A tryptophan, with its broad, flat ring, lies on one of the strands of a PaaI family thioesterase from Ruminococcus. The surrounding site mixes greasy, polar and charged side chains, and the binder set against it is a helical miniprotein of 90 residues.

Target sequence: METEIIIAYRDKIKNAGPSAQESLFREMAEAVLSHRRGANSGIMQMMKMELAECSYREQSITLRFPVEHWQLNPLNTMHGGLSATACDSTGGLLTRIAAFTGITPTVSLNMNYLSPILENTHLMIKARVEHLGKTLVQISMDGWIEETGKPAVMATGIYMPKASA

Starting binder: MPNMSPQARLTFRQSMRLYAAAYGAGNSDAELEEHADNFLAAVAAQFGEGDARVMKRGFPRTYRALKENPDATASERERIADRVVDEILR

This is the structural model for those sequences.
């Protein structure tokens, strides 16, 4: 499960030097994403998210989301709920791997929709930890189209990481 | 001194970073102007016209600084955007 994957990496990352921290952080993120791709069904599997970049030191992750036909509204642009899903999935994942817990309910998500997102493009979402509090974690999420570099969405999220043990 | 809420300050920073990234991706001057208009509309709707007016000052300063640094990396363009925001919010 994601919790077991994350716990397996926690001490390795915390005890490693800077270069090893970056590679282990990426390994952990890939292991979680591989687990999501192997799921039987559900939105995490259907979104087909891929790791583009991450950094332990920056406390950031960038995911790539292919924009497919099932995700479109009647105007043939990505449904706003699904671009919100991309943001929430990215912010939630970052919270999990940054706080080393598999339990990170979303408290709030604030979306700004900047421009339409077209079928057969890739939505890039970069999430960063803005504040890592005792109870709440604030995440920013910047979204753009990979093919054009055009801004598409901005979001902020608040997550409540919970201890796994 | 501008009196933006913490959330407005973060949105301002996000907007300027995305603007700088669009510049680096080769977006035209007309496209960059459109992006700035979209960012300002979001800020005005969420935080009011006063905050949008403060943020509006960031785009020409960021554009000029990006033009002055044609060999900037993606990370350097982001730092340019952050510096402009910090100067305006000082």
């Amino acid at each position: 499960m994601e919790t077991e994957i994350i716990i397996a990496y926690r001490d390795k990352i915390k005890n490693a030097g800077p270069s090893a921290q970056e590679s282990l952080f990426r390994e952990m993120a890939e292991a979680v994403l591989s687990h999501r791709r192997g799921a039987n069904s559900g939105i995490m599997q259907m979104m087909k998210m891929e790791l583009a970049e991450c950094s332990y030191r920056e406390q950031s992750i960038t995911l790539r989301f292919p924009v497919e036909h099932w995700q479109l509204n009647p105007l043939n642009t990505m449904h706003g709920g699904l671009s919100a899903t991309a943001c929430d999935s990215t912010g939630g994942l970052l919270t999990r791997i940054a706080a080393f817990t598999g339990i990170t309910p979303t408290v709030s998500l604030n979306m700004n929709y900047l421009s339409p997102i077209l079928e057969n493009t890739h939505l890039m979402i970069k999430a960063r930890v803005e504040h890592l509090g005792k109870t709440l974690v604030q995440i920013s999420m910047d979204g753009w189209i990979e093919e054009t570099g055009k801004p598409a969405v901005m979001a902020t999220g608040i997550y409540m990481p919970k201890a796994s043990a | 001194m501008p009196n933006m809420s913490p959330q407005a300050r973060l949105t301002f920073r996000q907007s300027m970073r995305l603007y700088a990234a669009a510049y680096g991706a080769g977006n035209s001057d007309a496209e960059l102007e459109e992006h700035a208009d979209n960012f300002l509309a979001a800020v005005a709707a969420q935080f009011g016209e006063g905050d949008a007016r403060v943020m509006k000052r960031g785009f020409p300063r960021t554009y000029r600084a990006l033009k002055e640094n044609p060999d900037a990396t993606a990370s350097e363009r982001e730092r340019i955007a952050d510096r402009v925001v910090d100067e305006i919010l000082r």

Nothing here is measured: the structures are computed, and each effect on binding is a judgment drawn from a model's assessment of the interface. Every mutant carries one swap in the binder and is compared with the working design, the best one up to that point.

Q: What does N27W do in the loop after the binder's first helix?

A: It is predicted to be strongly deleterious. Binder Asn27 hydrogen-bonds to the backbone of target Thr148, and with tryptophan the model finds no reliable placement for the binder. A bulky ring probably cannot reproduce the small amide's geometry.

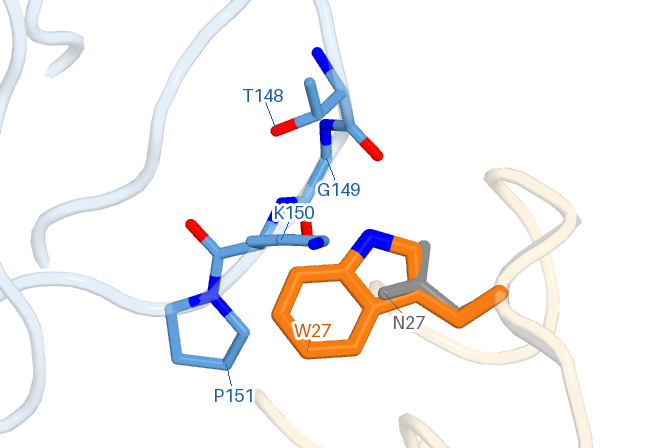
N27W overlaid on the earlier pose near target Thr148 and Gly149, with the old side chain gray, the new one orange and target residues blue. These views use one predicted model apiece and draw its polar contacts as dashes; some don't hold up in repeat predictions, and the text doesn't count them.

Q: How does L18V fare in the first helix?

A: The prediction is sharply deleterious. Binder Leu18 nestles among target Asp142, Trp144, Pro151 and Met154, while the valine mutant has no dependable pose. Valine is still greasy, but may be too short to fill this space.

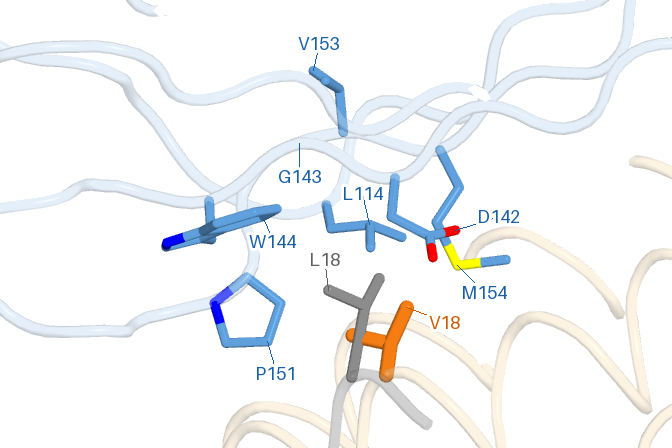
L18V beside target Asp142, Trp144, Pro151 and Met154.

Q: What about E78D, in the fourth helix?

A: This swap is predicted to be highly deleterious. Binder Glu78 forms a salt bridge with target Arg128, despite the like charge of target Glu58 nearby. Aspartate keeps the charge but leaves the docking uncertain, which suggests that reach matters.

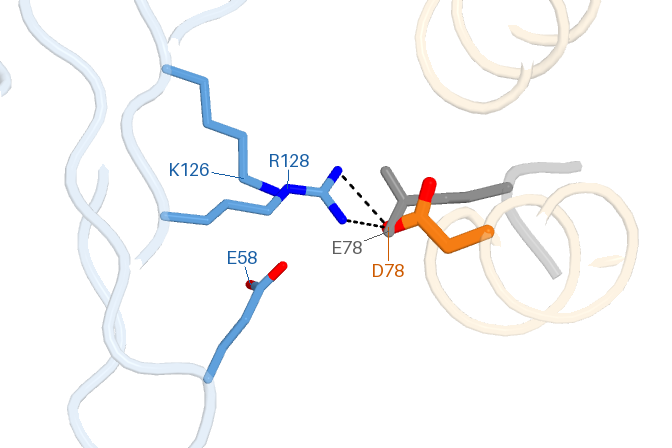
E78D with target Glu58, Lys126 and Arg128.

Q: What happens with Q46E in the second helix?

A: A large deleterious effect is predicted. Binder Gln46 hydrogen-bonds to target Asn110 and Asn112, and the mutant yields no trustworthy complex. Glutamate has nearly the same shape, but adds a charge and cannot donate a hydrogen bond. Either could be the problem.

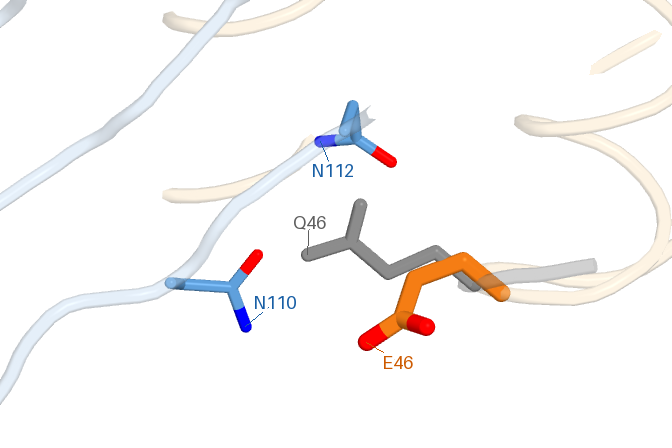
Q46E overlaid on the earlier pose near target Asn110 and Asn112.

Q: How does E78A compare with the working design?

A: It is predicted to be strongly deleterious, with no settled pose. Alanine removes any repulsion from target Glu58, but also the salt bridge to target Arg128. Together with the aspartate result, this points to a need for both charge and length.

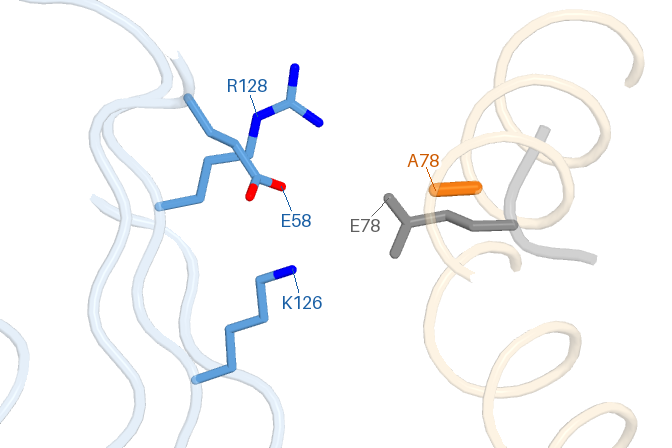
E78A with target Glu58, Lys126 and Arg128.

Q: And L18A?

A: The model calls it severely deleterious and cannot place the binder reliably. A lone methyl group would leave most of leucine's space between target Trp144, Pro151 and Met154 empty.

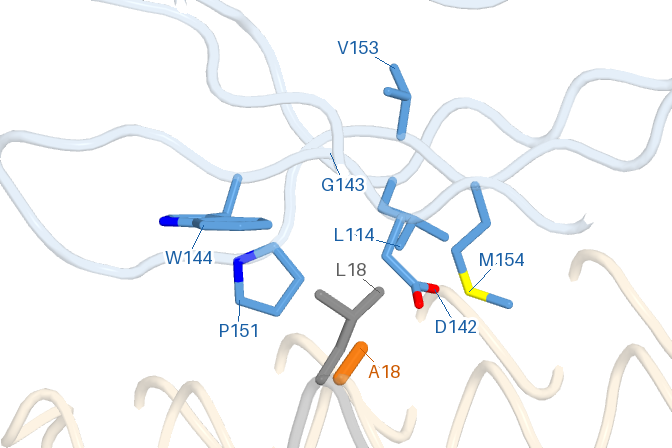
L18A beside target Trp144, Pro151 and Met154.

Q: What is the effect of N27D?

A: It is predicted to be very deleterious, and the binding arrangement becomes uncertain. Aspartate matches asparagine in size, so bulk cannot explain both results here. The bond to the target's Thr148 backbone plausibly needs a compact hydrogen-bond donor, and neither replacement is one.

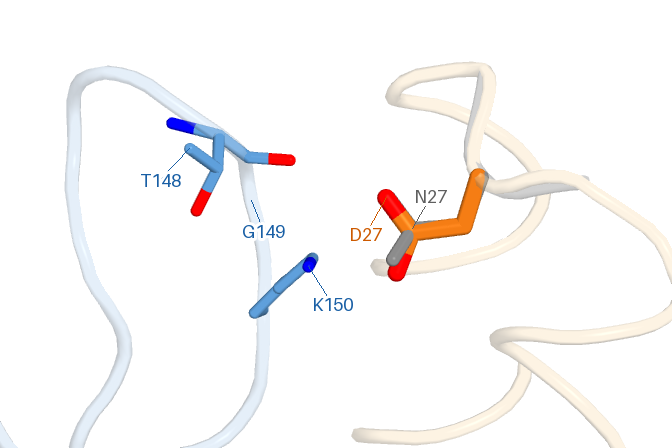
N27D overlaid on the earlier pose near target Thr148, Gly149 and Lys150.

Q: What does R17A do in the first helix?

A: The predicted effect is heavily deleterious. Binder Arg17 rests against target Arg128, putting positive charges close together, yet removing it leaves no credible pose. Arginines can stack their flat ends, and that contact may outweigh the repulsion.

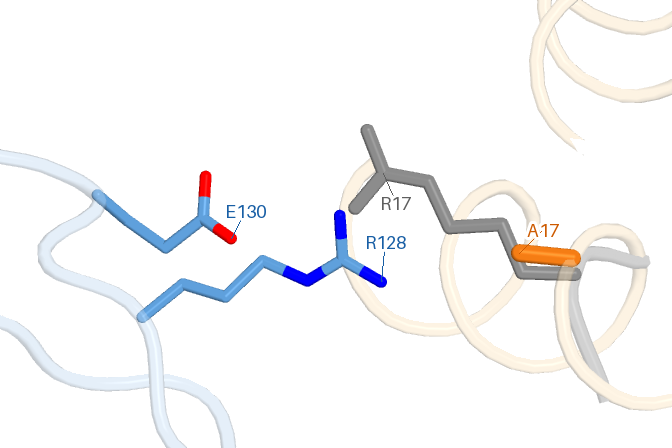
R17A overlaid on the earlier pose near target Arg128 and Glu130.

Q: How does A22R turn out, further along that helix?

A: It is predicted to be deleterious by a wide margin. Binder Ala22 sits against target Pro151, and the arginine mutant does not dock convincingly. There may be too little room, and target Lys150 nearby could repel the new charge.

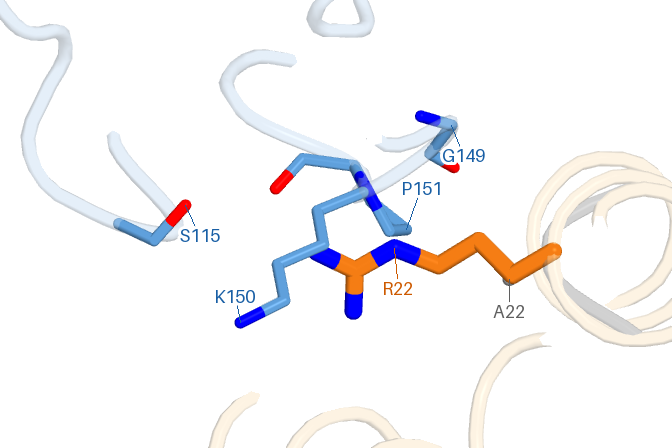
A22R overlaid on the earlier pose near target Lys150 and Pro151.

Q: What comes of E31P in the second helix?

A: A strongly deleterious outcome is predicted, without a dependable complex. Binder Glu31 lies against target Lys150 and forms a salt bridge with it. Proline removes the charge and can also distort a helix, so the cause is ambiguous.

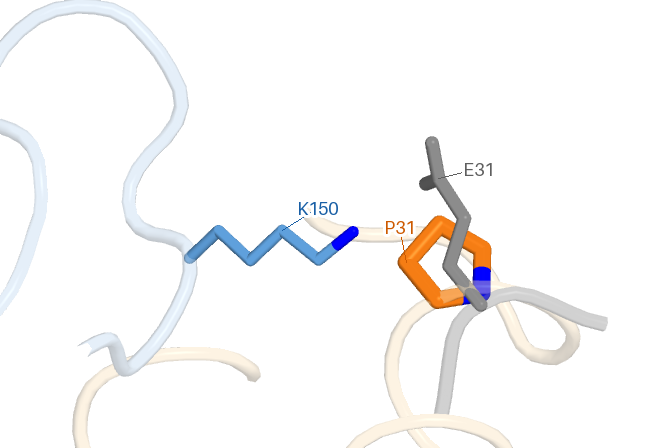
E31P with target Lys150.

Q: What about N38R, on the same helix?

A: This is predicted to be highly deleterious. Binder Asn38 hydrogen-bonds to the backbone of target Leu114, whereas the mutant's position is unresolved. Arginine can donate hydrogen bonds too, but is probably too long for this one.

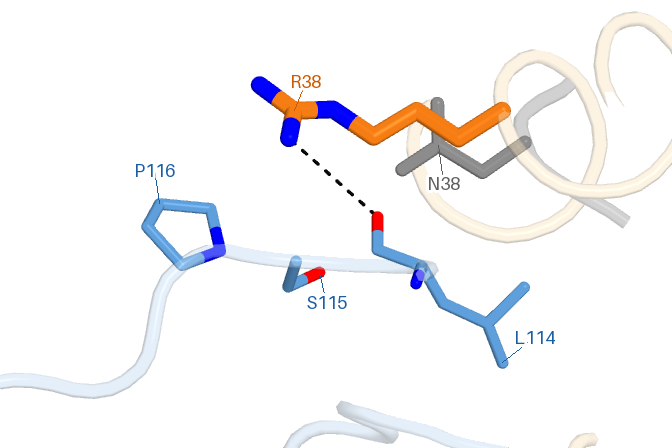
N38R near target Leu114, Ser115 and Pro116.

Q: What does A21R do in the first helix?

A: It is predicted to be strongly beneficial. Binder Ala21 has no consistent contact with the target, while Arg21 reaches target Trp144. An aromatic ring suits arginine, whose long chain and flat, positive tip can both lie against it, and this likely explains the gain. Binder Glu31 loses its close packing with target Lys150 but keeps the salt bridge. This mutant becomes the working design.

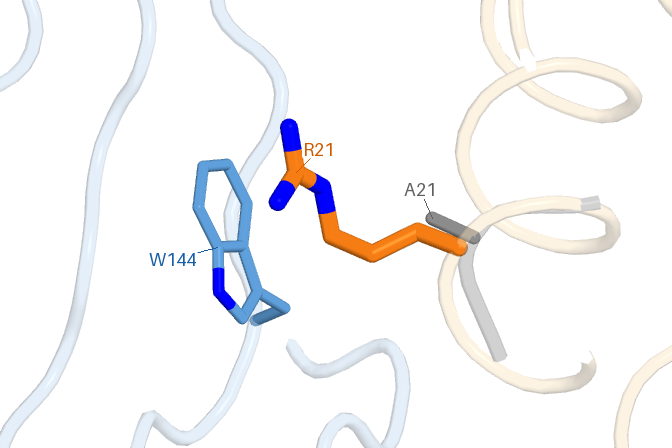
A21R with target Trp144.

Q: How does R21T compare with that design?

A: The swap is predicted to be deleterious. Binder Thr21 still touches target Trp144, and binder Leu10 gains a contact with target Gln138. Merely touching the ring therefore seems insufficient, and arginine's larger surface or its charge may be what counts. Arg21 stays.

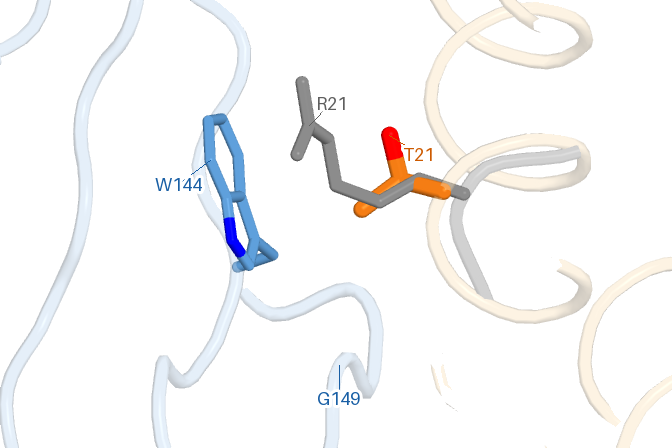
R21T with target Trp144 and Gly149.

Q: What does E31P do with Arg21 in place?

A: The prediction is deleterious, though less severely than before, and this time there is a pose to inspect. The salt bridge to target Lys150 disappears. Binder Asn27 and Asn38 also lose their bonds to the backbone of target Thr148 and Leu114, and binder Leu10 leaves target Ser140. Such scattered losses suggest that proline shifts how the binder sits.

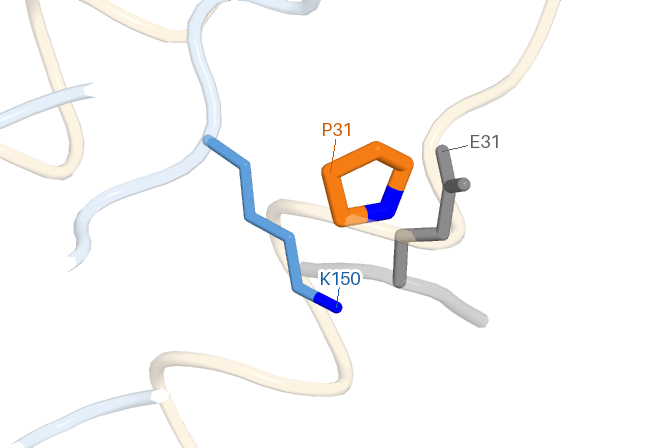
E31P with target Lys150.

Q: What happens with F12I in the first helix?

A: It is predicted to be beneficial. Neither phenylalanine nor isoleucine makes lasting contact with the target here, so the contacts do not explain the gain. A change in the binder's internal packing is one possibility. Ile12 joins Arg21 in the working design.

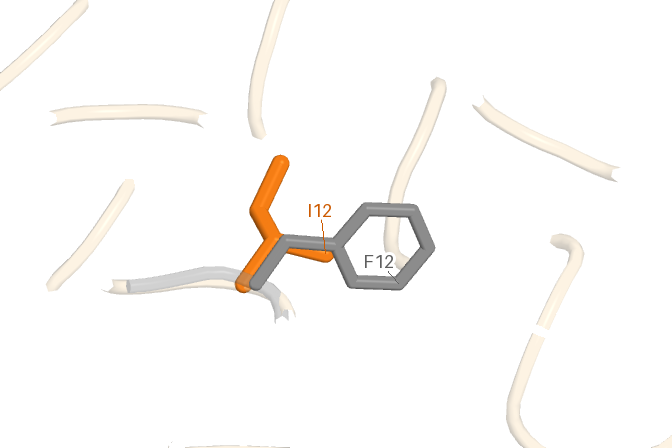
F12I, with no target residue close enough to be drawn.

Q: How does L18I fare?

A: A large deleterious effect is predicted. Binder Ile18 keeps target Asp142, Pro151 and Met154 but loses Trp144. Binder Leu10, Thr11 and Gln14 lose packing with target Ser140, Met154 and Asp142, respectively. New contacts from binder Ala22 to target Pro151, and from binder Ala25 and Asn27 to target Gly149, do not compensate. Isoleucine is as large as leucine but branches nearer the backbone, so shape appears to matter.

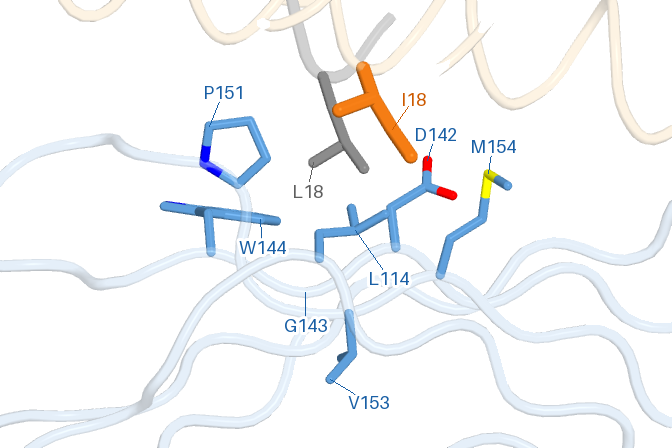
L18I beside target Asp142, Trp144, Pro151 and Met154.

Q: And L18K?

A: It is predicted to be strongly deleterious, with no reliable docking. Lysine could in principle pair with target Asp142, but would bring a charge into a largely greasy spot. Like the other replacements, it lacks leucine's forked end.

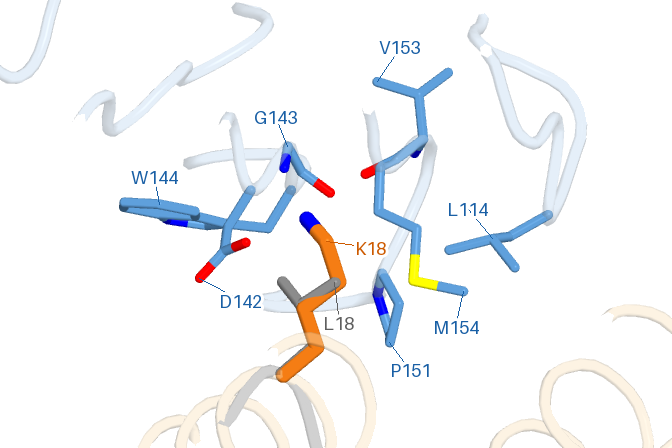
L18K overlaid on the earlier pose near target Asp142, Trp144, Pro151 and Met154.

Q: What does Q14M do in the first helix?

A: This swap is predicted to be about neutral. Binder Gln14 touches target Ser140, Asp142 and Met154, and hydrogen-bonds to Asp142 and the backbone of Met141 and Ala155. Methionine gives up those bonds and instead lies against target Ser140, Met141, Met154, Ala155 and Thr156. The added packing seems to offset the loss, and the working design keeps Gln14.

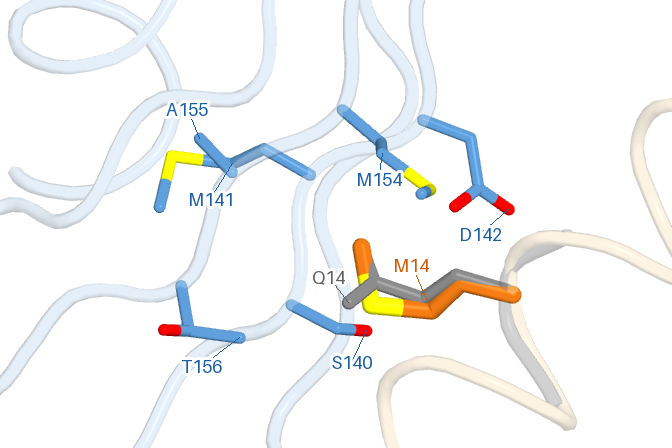
Q14M with target Ser140, Met141, Asp142, Met154, Ala155 and Thr156.

The best design overall carries A21R and F12I. It is predicted to be far better than the start, and its interface is modelled with confidence.

Final binder: MPNMSPQARLTIRQSMRLYARAYGAGNSDAELEEHADNFLAAVAAQFGEGDARVMKRGFPRTYRALKENPDATASERERIADRVVDEILR

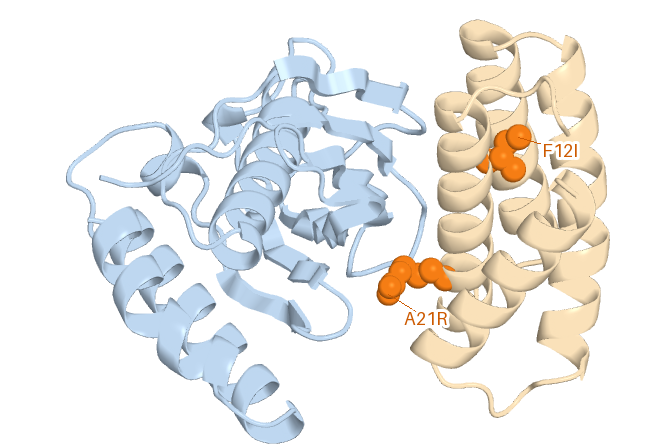
The final complex, with the target pale blue, the binder pale orange and the side chains that differ from the start as orange spheres.

For this target, the predictions favor a greasy core built on binder Leu18, fitted among target Trp144, Pro151 and Met154, with Arg21 lying against the tryptophan. Binder Leu10, Thr11, His35 and Phe39 add packing, though none was varied. Position 14 accepts either glutamine's hydrogen bonds or methionine's packing, and isoleucine is preferred to phenylalanine at position 12, away from the target.

Around the core, they favor neutral amides: binder Asn27 and Asn38 for the target's loop backbone, and Gln46 for target Asn110 and Asn112. They also favor long charged side chains, even with like charges nearby. In the final model, binder Arg17 touches target Arg128 and pairs with Glu130, while binder Glu78 pairs with target Lys126 and Arg128.

The changes predicted to hurt are shrinking, reshaping or charging Leu18, trimming Arg17, Arg21 or Glu78, and turning Asn27 or Gln46 into acids. Proline at position 31 and large side chains at 22, 27 or 38 are also best avoided.